The target is a CUE domain-containing protein from Adineta steineri, and the sequence used here may cover just one of its domains.

Target sequence: MSTNEQQQNTEQLNMLKERFPHINENKLTRVLQRHDGDFDKVCARLNQREARCNKWESLETRFGPAITTLQQENPSIQSFKRFRLLKIMERFEGDLEKVNEFLQKS

The site is mostly helical. The target's stretch from L46 to T61 presents the aromatic W56 and the acidic E50, E57 and E60, with loop residues F20 and H22 to N24 on one flank and S79 to R84 on the other. The binder is a nanobody, numbered sequentially along its chain rather than by an antibody scheme.

Starting design: QVQLVESGGGLVRPGGSLRLSCAASGSIDRFAFMGWYRQAPGKQRELVARITNFGRKRYADSVKGRFTISRDNAKNAVYLQMNSLKPEDTAVYYCNAVHAKNFGLSYWGQGTQVTVSS

Structure prediction before any mutation:
């Protein structure tokens, strides 16, 4: 690896650490390497993951308690992945009757 | 298997401060978000604060401006700085973490008691 490539990779990693300060540096290094040092592509990928994470957290805040209750009351729902249940709750705007009806057809 | 261990609870006077720690048995970057819940006797467990693996924070209205959540990847820990404590903050505080890749897996600590009393 040339000196210019080492300096460029170091600068890109530092920029990623500044932009994503809570992501482990080893993970940033691996993602940057996986995309051949393409900083813009890495940023786009991480921004998309951040948006998905933020949406997931918001859905958990809105619907998490209701889903926990549904899973406790219905063992067959316990096999569904939680994010899928959160998305179904979002689709039916928290209407438990519609959610239960949809899940029973599944 | 993930283990979460809370510490830092105790007895404190109104207006005092405590810092709770939640140590994970491995890297915390594997979680989509981590947070703190609390449960007072006779009440349901309620969200206190949450932080995503990208640093977005959420607080219950009752603690905004008084509590600060943070994370430290080097120590694999999440912290809750609790300032201006009130008797109403008395509860068992639980650390919670939700796995980023294995969606649906949620982990809980055993809890740490916080008591705010004269």
């Amino acid at each position: 690896m040339s000196t210019n490539e080492q300096q460029q990779n170091t600068e890109q990693l530092n920029m990623l650490k500044e932009r994503f300060p809570h992501i482990n540096e080893n993970k940033l290094t691996r993602v940057l390497q996986r995309h051949d040092g393409d900083f813009d592509k890495v940023c786009a990928r991480l921004n998309q993951r951040e948006a998905r994470c933020n949406k997931w957290e918001s859905l958990e805040t809105r619907f998490g308690p209701a889903i926990t209750t549904l899973q406790q009351e219905n063992p067959s729902i316990q096999s569904f992945k939680r994010f899928r249940l959160l998305k179904i709750m979002e689709r039916f705007e928290g209407d438990l009757e519609k959610v239960n009806e949809f899940l029973q057809k599944s | 298997q993930v283990q979460l261990v809370e510490s830092g609870g105790g007895l404190v006077r109104p207006g005092g401060s405590l810092r709770l720690s939640c140590a994970a048995s491995g890297s915390i970057d594997r979680f989509a978000f981590m947070g703190w819940y609390r449960q007072a006797p006779g009440k349901q467990r309620e969200l206190v604060a949450r932080i995503t693996n990208f640093g977005r924070k959420r607080y219950a209205d009752s603690v905004k401006g008084r509590f600060t959540i943070s994370r430290d990847n080097a120590k694999n820990a999440v912290y809750l700085q609790m300032n201006s404590l009130k008797p109403e903050d008395t509860a068992v505080y639980y650390c919670n973490a939700v796995h980023a890749k294995n969606f649906g897996l949620s982990y809980w600590g055993q809890g740490t008691q916080v008591t705010v009393s004269s």

All structures and binding outcomes here are computed, and none has been measured. Each trial modifies the working design, the best so far, and is compared with it.

## Trial 1: F54->L and F103->L

The binder's F54, in CDR2, lies against the target's F20, I23, R49, E50 and C53, while F103 in CDR3 meets the target's W56 and K81. Changing both to leucine gives a far poorer predicted binder, with no reliable placement on the target. Leucine is hydrophobic but lacks a broad, flat ring, a loss that could matter at either position.

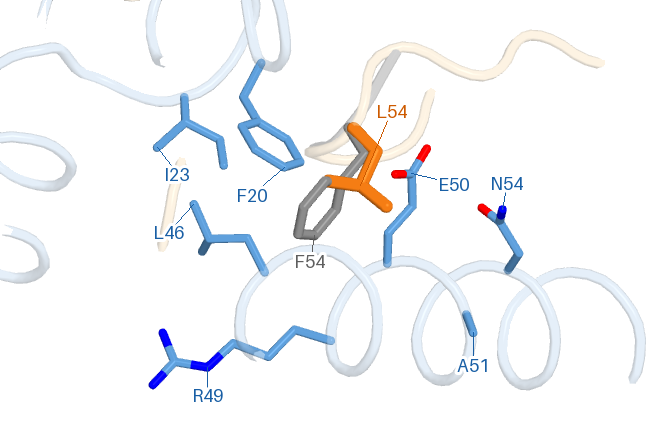
F54->L overlaid on the earlier pose near target I23, R49 and E50, with the old side chain gray, the new one orange and target residues blue. Only one of the repeated predictions is pictured each time, with dashes for its possible hydrogen bonds; only those that persist from model to model count as bonds in the text.

## Trial 2: F33->V and G104->S

F33 in CDR1 rests on the target's W56, E57 and E60, and G104 in CDR3 only grazes target W56 and R82. The variant underperforms badly in silico, and its position is uncertain. Valine may be too short to cover the helix as phenylalanine does, though this trial cannot separate the edits.

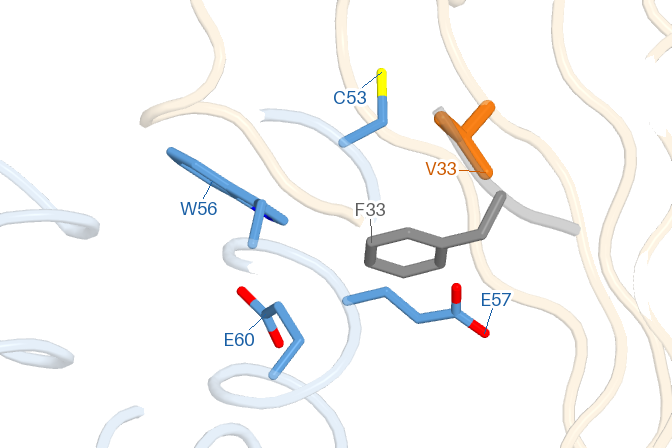
F33->V beside target W56, E57 and E60.

## Trial 3: L105->E

L105 in CDR3 has no lasting contact with the target. Glutamate here is predicted to be advantageous, and E105 joins the working design. It makes no steady contact either, so the contacts do not explain the gain. A negative charge might suit the target's basic K81, R82 and R84 from a distance.

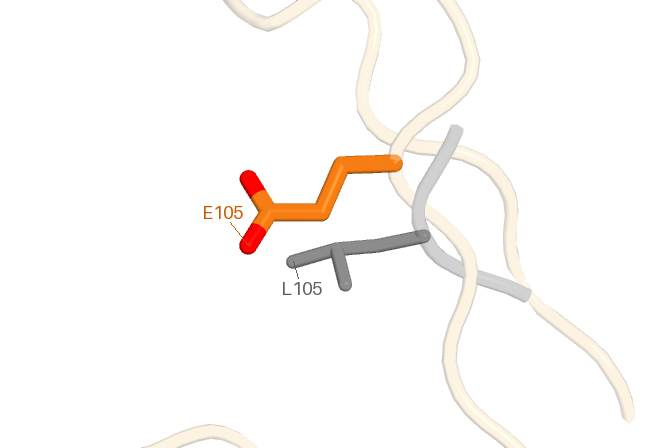
L105->E, with no target residue close enough to draw.

## Trial 4: F54->L and R58->D

F54 sits in its usual patch, now also touching target L46. The binder's R58 lies along target E57 and T61, forming a salt bridge with the first and a hydrogen bond with the second. This pair is predicted to bind far more weakly, and no dependable pose emerges. Aspartate would face E57 with a like charge, but the missing ring at 54 could also be responsible.

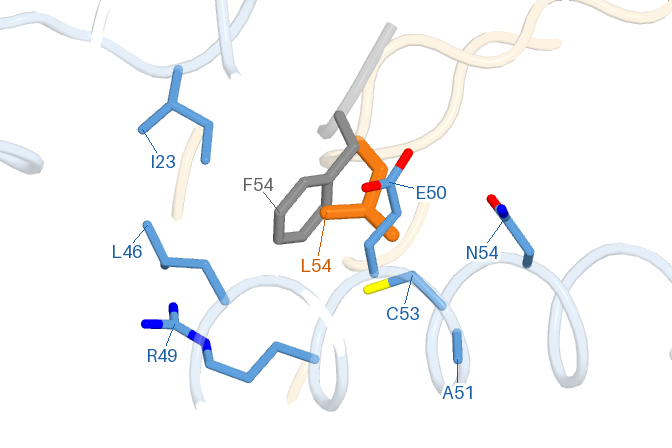
F54->L overlaid on the earlier pose, near target I23, L46, R49 and E50.

## Trial 5: N53->D and F54->H

The binder's N53 brushes target H22, I23, K27 and C53, next to the closely packed F54. The double edit is predicted to be severely damaging, leaving the complex poorly defined. Histidine retains a ring, but a smaller, more polar one that may suit target F20, I23 and L46 less well. The aspartate's share is unknown.

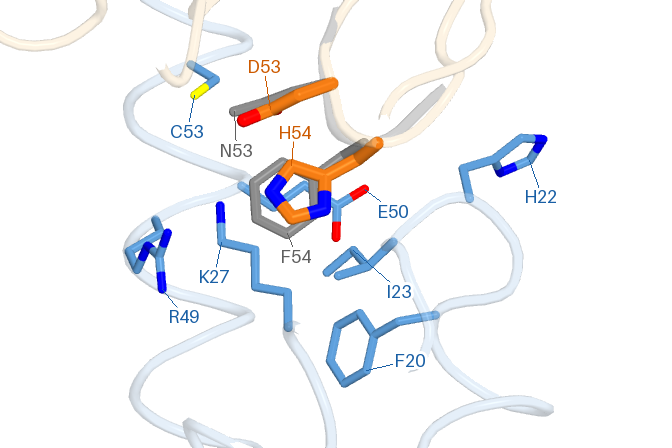
N53->D and F54->H overlaid on the earlier pose, near target F20, I23, K27 and C53.

## Trial 6: G104->S

G104 lightly touches target W56, R82 and F83. Serine alone is predicted to be tolerated, with no clear gain, and is not kept. S104 packs against target F83, while the binder's R56 loses its salt bridge to target E57. This result points to F33->V as the likelier cause of the loss in trial 2.

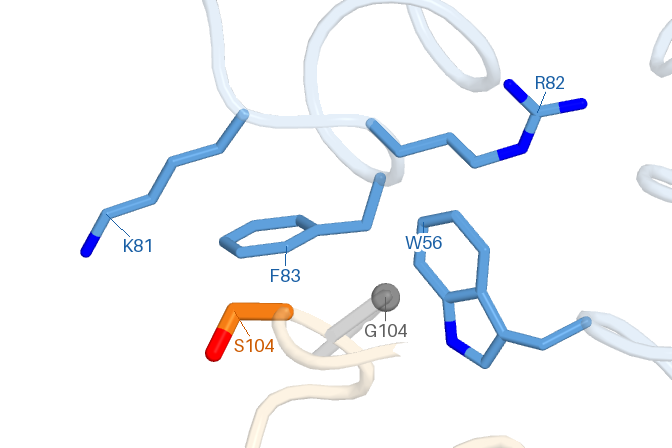
G104->S beside target W56, K81, R82 and F83.

## Trial 7: A32->P

A32 in CDR1 sits against the target's W56. The proline variant is a poorer predicted binder. P32 still touches W56, so the contacts offer no explanation. Proline restricts the backbone and removes its amide hydrogen, which may disturb the loop next to F33.

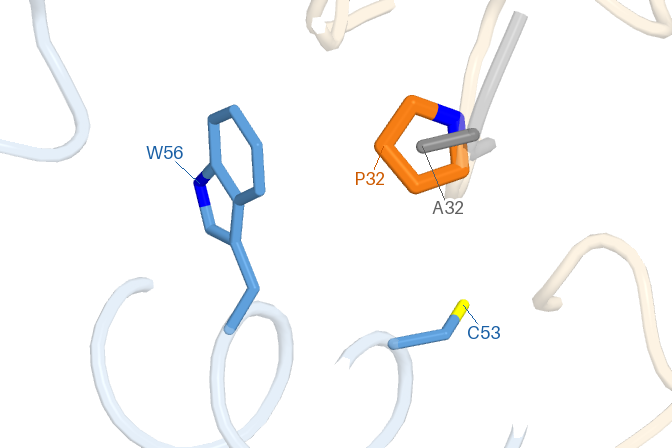
A32->P beside target C53 and W56.

## Trial 8: N53->I and F54->Y

These edits again replace the lightly engaged N53 and its neighbor F54, which reaches target F20, I23 and L46. Predicted binding is far weaker, with no trustworthy pose. Tyrosine adds only a hydroxyl, which may lack room or a polar partner here, but the branched isoleucine could also strain the loop.

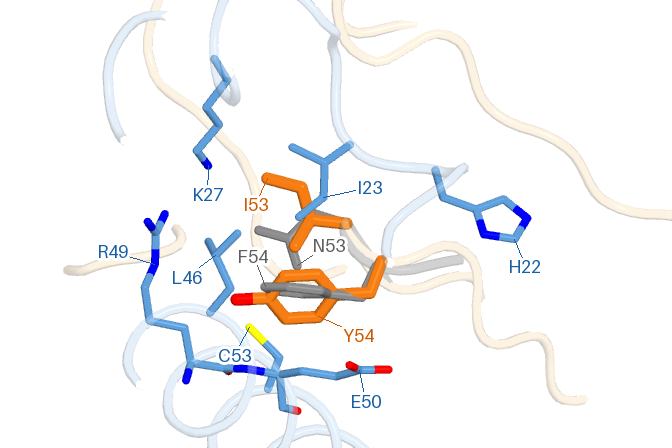
N53->I and F54->Y overlaid on the earlier pose, near target I23, L46, R49 and C53.

## Trial 9: N53->A and N102->D

N53 skims target H22, I23, K27 and C53, and N102 in CDR3 has no stable contact. The variant outperforms the working design in silico, and both edits carry forward. A53 only grazes target H22 and I23, and D102 has no steady partner, so contacts do not account for the gain. Less bulk beside F54 or more negative charge in CDR3 might help.

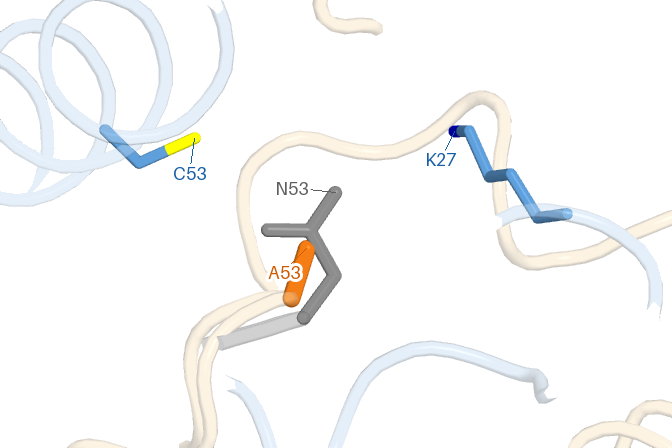
N53->A near target K27 and C53.

## Trial 10: A32->L and R56->T

A32 touches target W56. The binder's R56 forms a salt bridge with target E57 and hydrogen bonds with target S58 and the backbone of target N54. The variant performs about equally in silico and is set aside.

L32 spreads across target C53, W56 and F83, while T56 offers only a hydrogen bond to target N54. The binder's R50 loses contact with target E60, and E105 loses a salt bridge to target K81 present in the working design. Added packing may offset the lost polar contacts.

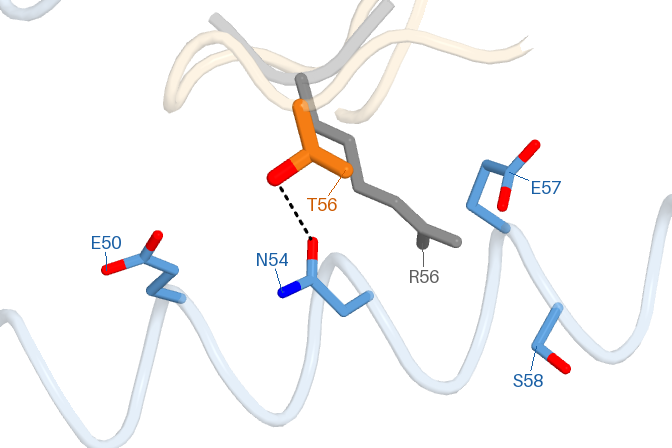
R56->T beside target N54, E57 and S58.

## Trial 11: F103->W

F103 leans on target K81 and shares a backbone-to-backbone hydrogen bond with target F83. Tryptophan leaves predicted binding essentially unchanged, so phenylalanine stays. W103 packs on target K81 and R84 without that hydrogen bond, suggesting room for a larger ring but no net benefit.

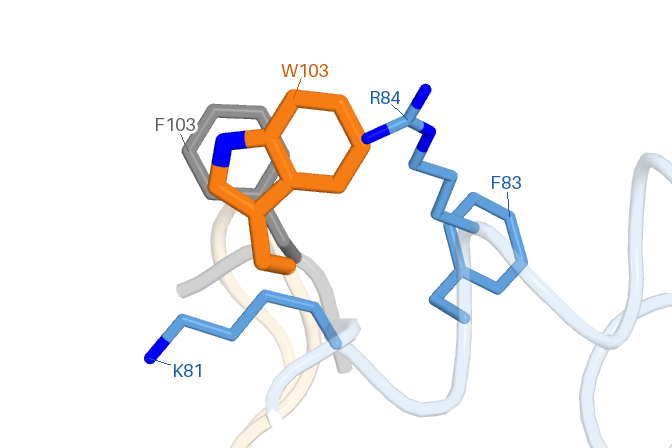
F103->W beside target K81, F83 and R84.

## Trial 12: A32->L and F54->M

A32 contacts target W56, and F54 occupies the patch around target I23, L46 and C53. Together these edits make a much poorer predicted binder that cannot be placed with confidence. Since L32 was accommodated in trial 10, methionine is the stronger suspect. Its flexible chain probably cannot reproduce the fit of a rigid ring.

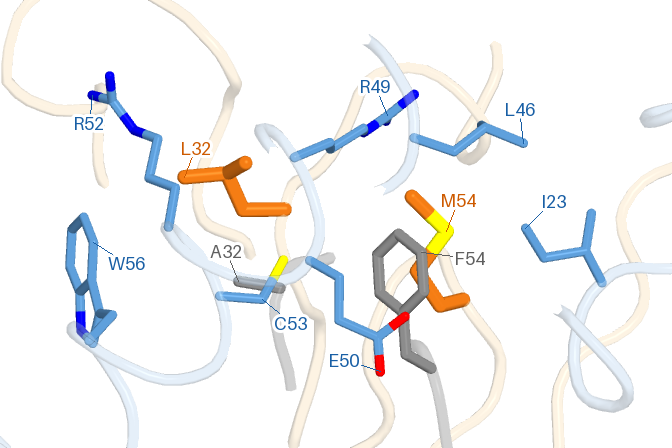
A32->L and F54->M near target I23, L46, C53 and W56.

## Trial 13: A53->E and A100->L

The binder's A53 barely reaches target H22 and I23, and A100 in CDR3 just grazes target W56. The pair is predicted to be neutral, and neither edit is retained. E53 packs on target I23 and R49 and forms salt bridges with K27 and R49, while L100 meets target R52, W56 and F83. The cost of removing water from the charged groups may cancel the benefit of these contacts.

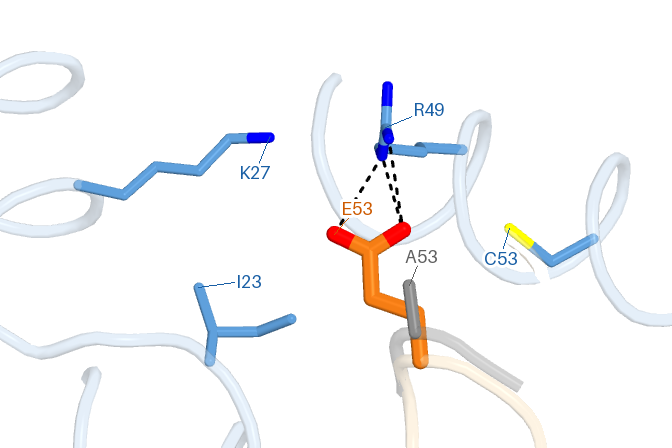
A53->E beside target I23, K27 and R49.

## Trial 14: A100->W and G104->P

Both small CDR3 residues make only glancing contact, A100 with target W56 and G104 with target W56, R82 and F83. The variant is predicted to bind more tightly and becomes the working design.

W100 packs on target R49 and C53, and P104 on target S79 and F80. The binder's D102 now rests on target K81 and hydrogen bonds to the backbone of R82, and the binder's T52 gains target C53. Meanwhile, the binder's R56 loses its hydrogen bonds to target N54 and S58, and its R50 loses contact with target E60. Tryptophan plausibly buries more surface while proline steadies the loop, but neither is tested alone.

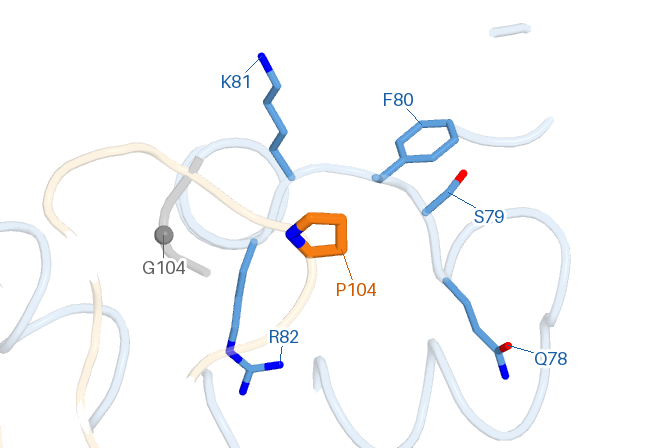
G104->P near target S79, F80 and K81, with the old binder overlaid on the new pose.

## Trial 15: D29->N and F33->G

In CDR1, D29 touches target N24, and F33 covers target W56, E57 and E60. This combination is predicted to be highly damaging, and no convincing pose is found. Glycine removes the whole side chain, so lost packing seems the likeliest reason, as in trial 2, although D29's charge may also matter.

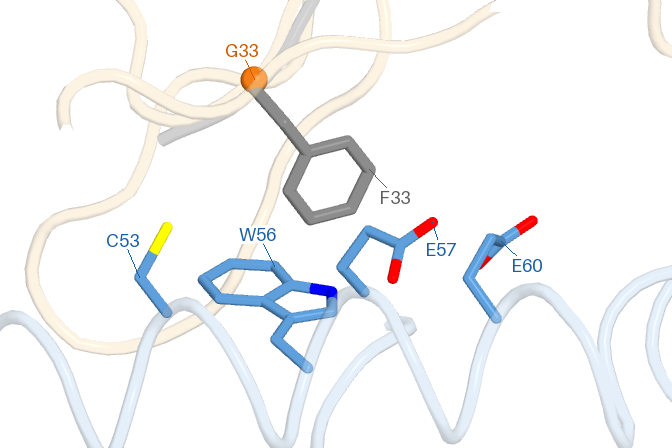
F33->G overlaid on the earlier pose, near target W56, E57 and E60.

## Trial 16: F54->W and G55->T

F54 nestles among target F20, I23, R49, E50 and C53, while G55 lightly touches target H22. The variant underperforms by a wide margin in silico, with its placement unresolved. Tryptophan may be too large for the patch, or the turn may need a backbone shape that glycine allows and threonine resists.

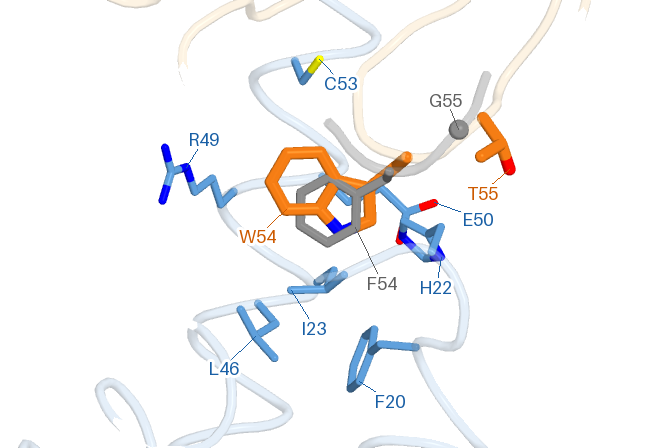
F54->W and G55->T near target F20, H22, I23 and R49.

## Trial 17: F54->H

Here F54, with the same target neighbors, is the only residue changed. Histidine is predicted to bind far more weakly, again without a reliable pose. This isolates position 54: a smaller, polar ring is enough to undo the modelled interface, probably because it packs less well against the nonpolar parts of the patch.

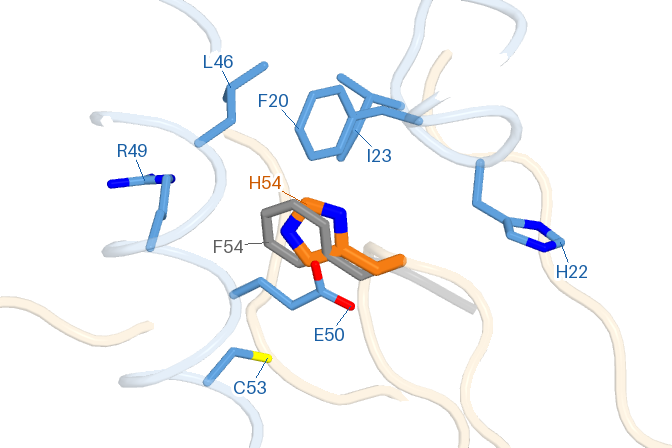
F54->H overlaid on the earlier pose, near target F20, I23, R49 and C53.

## What the predictions favor

The best design comes from trial 14 and carries N53->A, A100->W, N102->D, G104->P and L105->E. It is a far better predicted binder than the starting design, and its interface is modelled with confidence.

Final design: QVQLVESGGGLVRPGGSLRLSCAASGSIDRFAFMGWYRQAPGKQRELVARITAFGRKRYADSVKGRFTISRDNAKNAVYLQMNSLKPEDTAVYYCNAVHWKDFPESYWGQGTQVTVSS

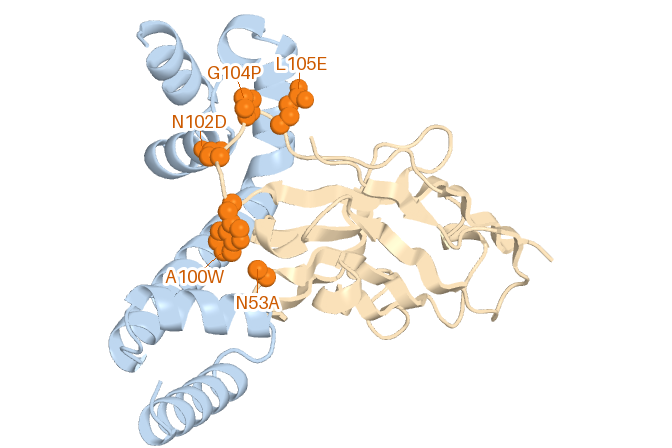
The final complex, with the target pale blue, the binder pale orange and side chains that differ from the start as orange spheres.

The predictions favor phenylalanine at binder position 54, against target F20, I23, R49, E50 and C53, and at 33, over target W56, E57 and E60. Every variant replacing either fares far worse, though only F54->H is tested alone. The binder's R50 and R58 both form salt bridges with target E57 and hydrogen bonds with T61, which argues for keeping them basic. The salt bridge from the binder's R56 appears dispensable.

CDR3 offers more freedom. The favored combination puts a large aromatic at 100 against target R49 and C53, proline at 104 against target S79 and F80, and acidic residues at 102 and 105. In the final model, D102 hydrogen bonds to the target backbone from R82 to R84. Position 103 accepts either phenylalanine or tryptophan, and alanine suffices at 53.

The predictions discourage replacing F54, shrinking F33, placing proline at 32 and, less certainly, putting an acid at 58 opposite target E57. Extra contacts alone do not ensure better predicted binding.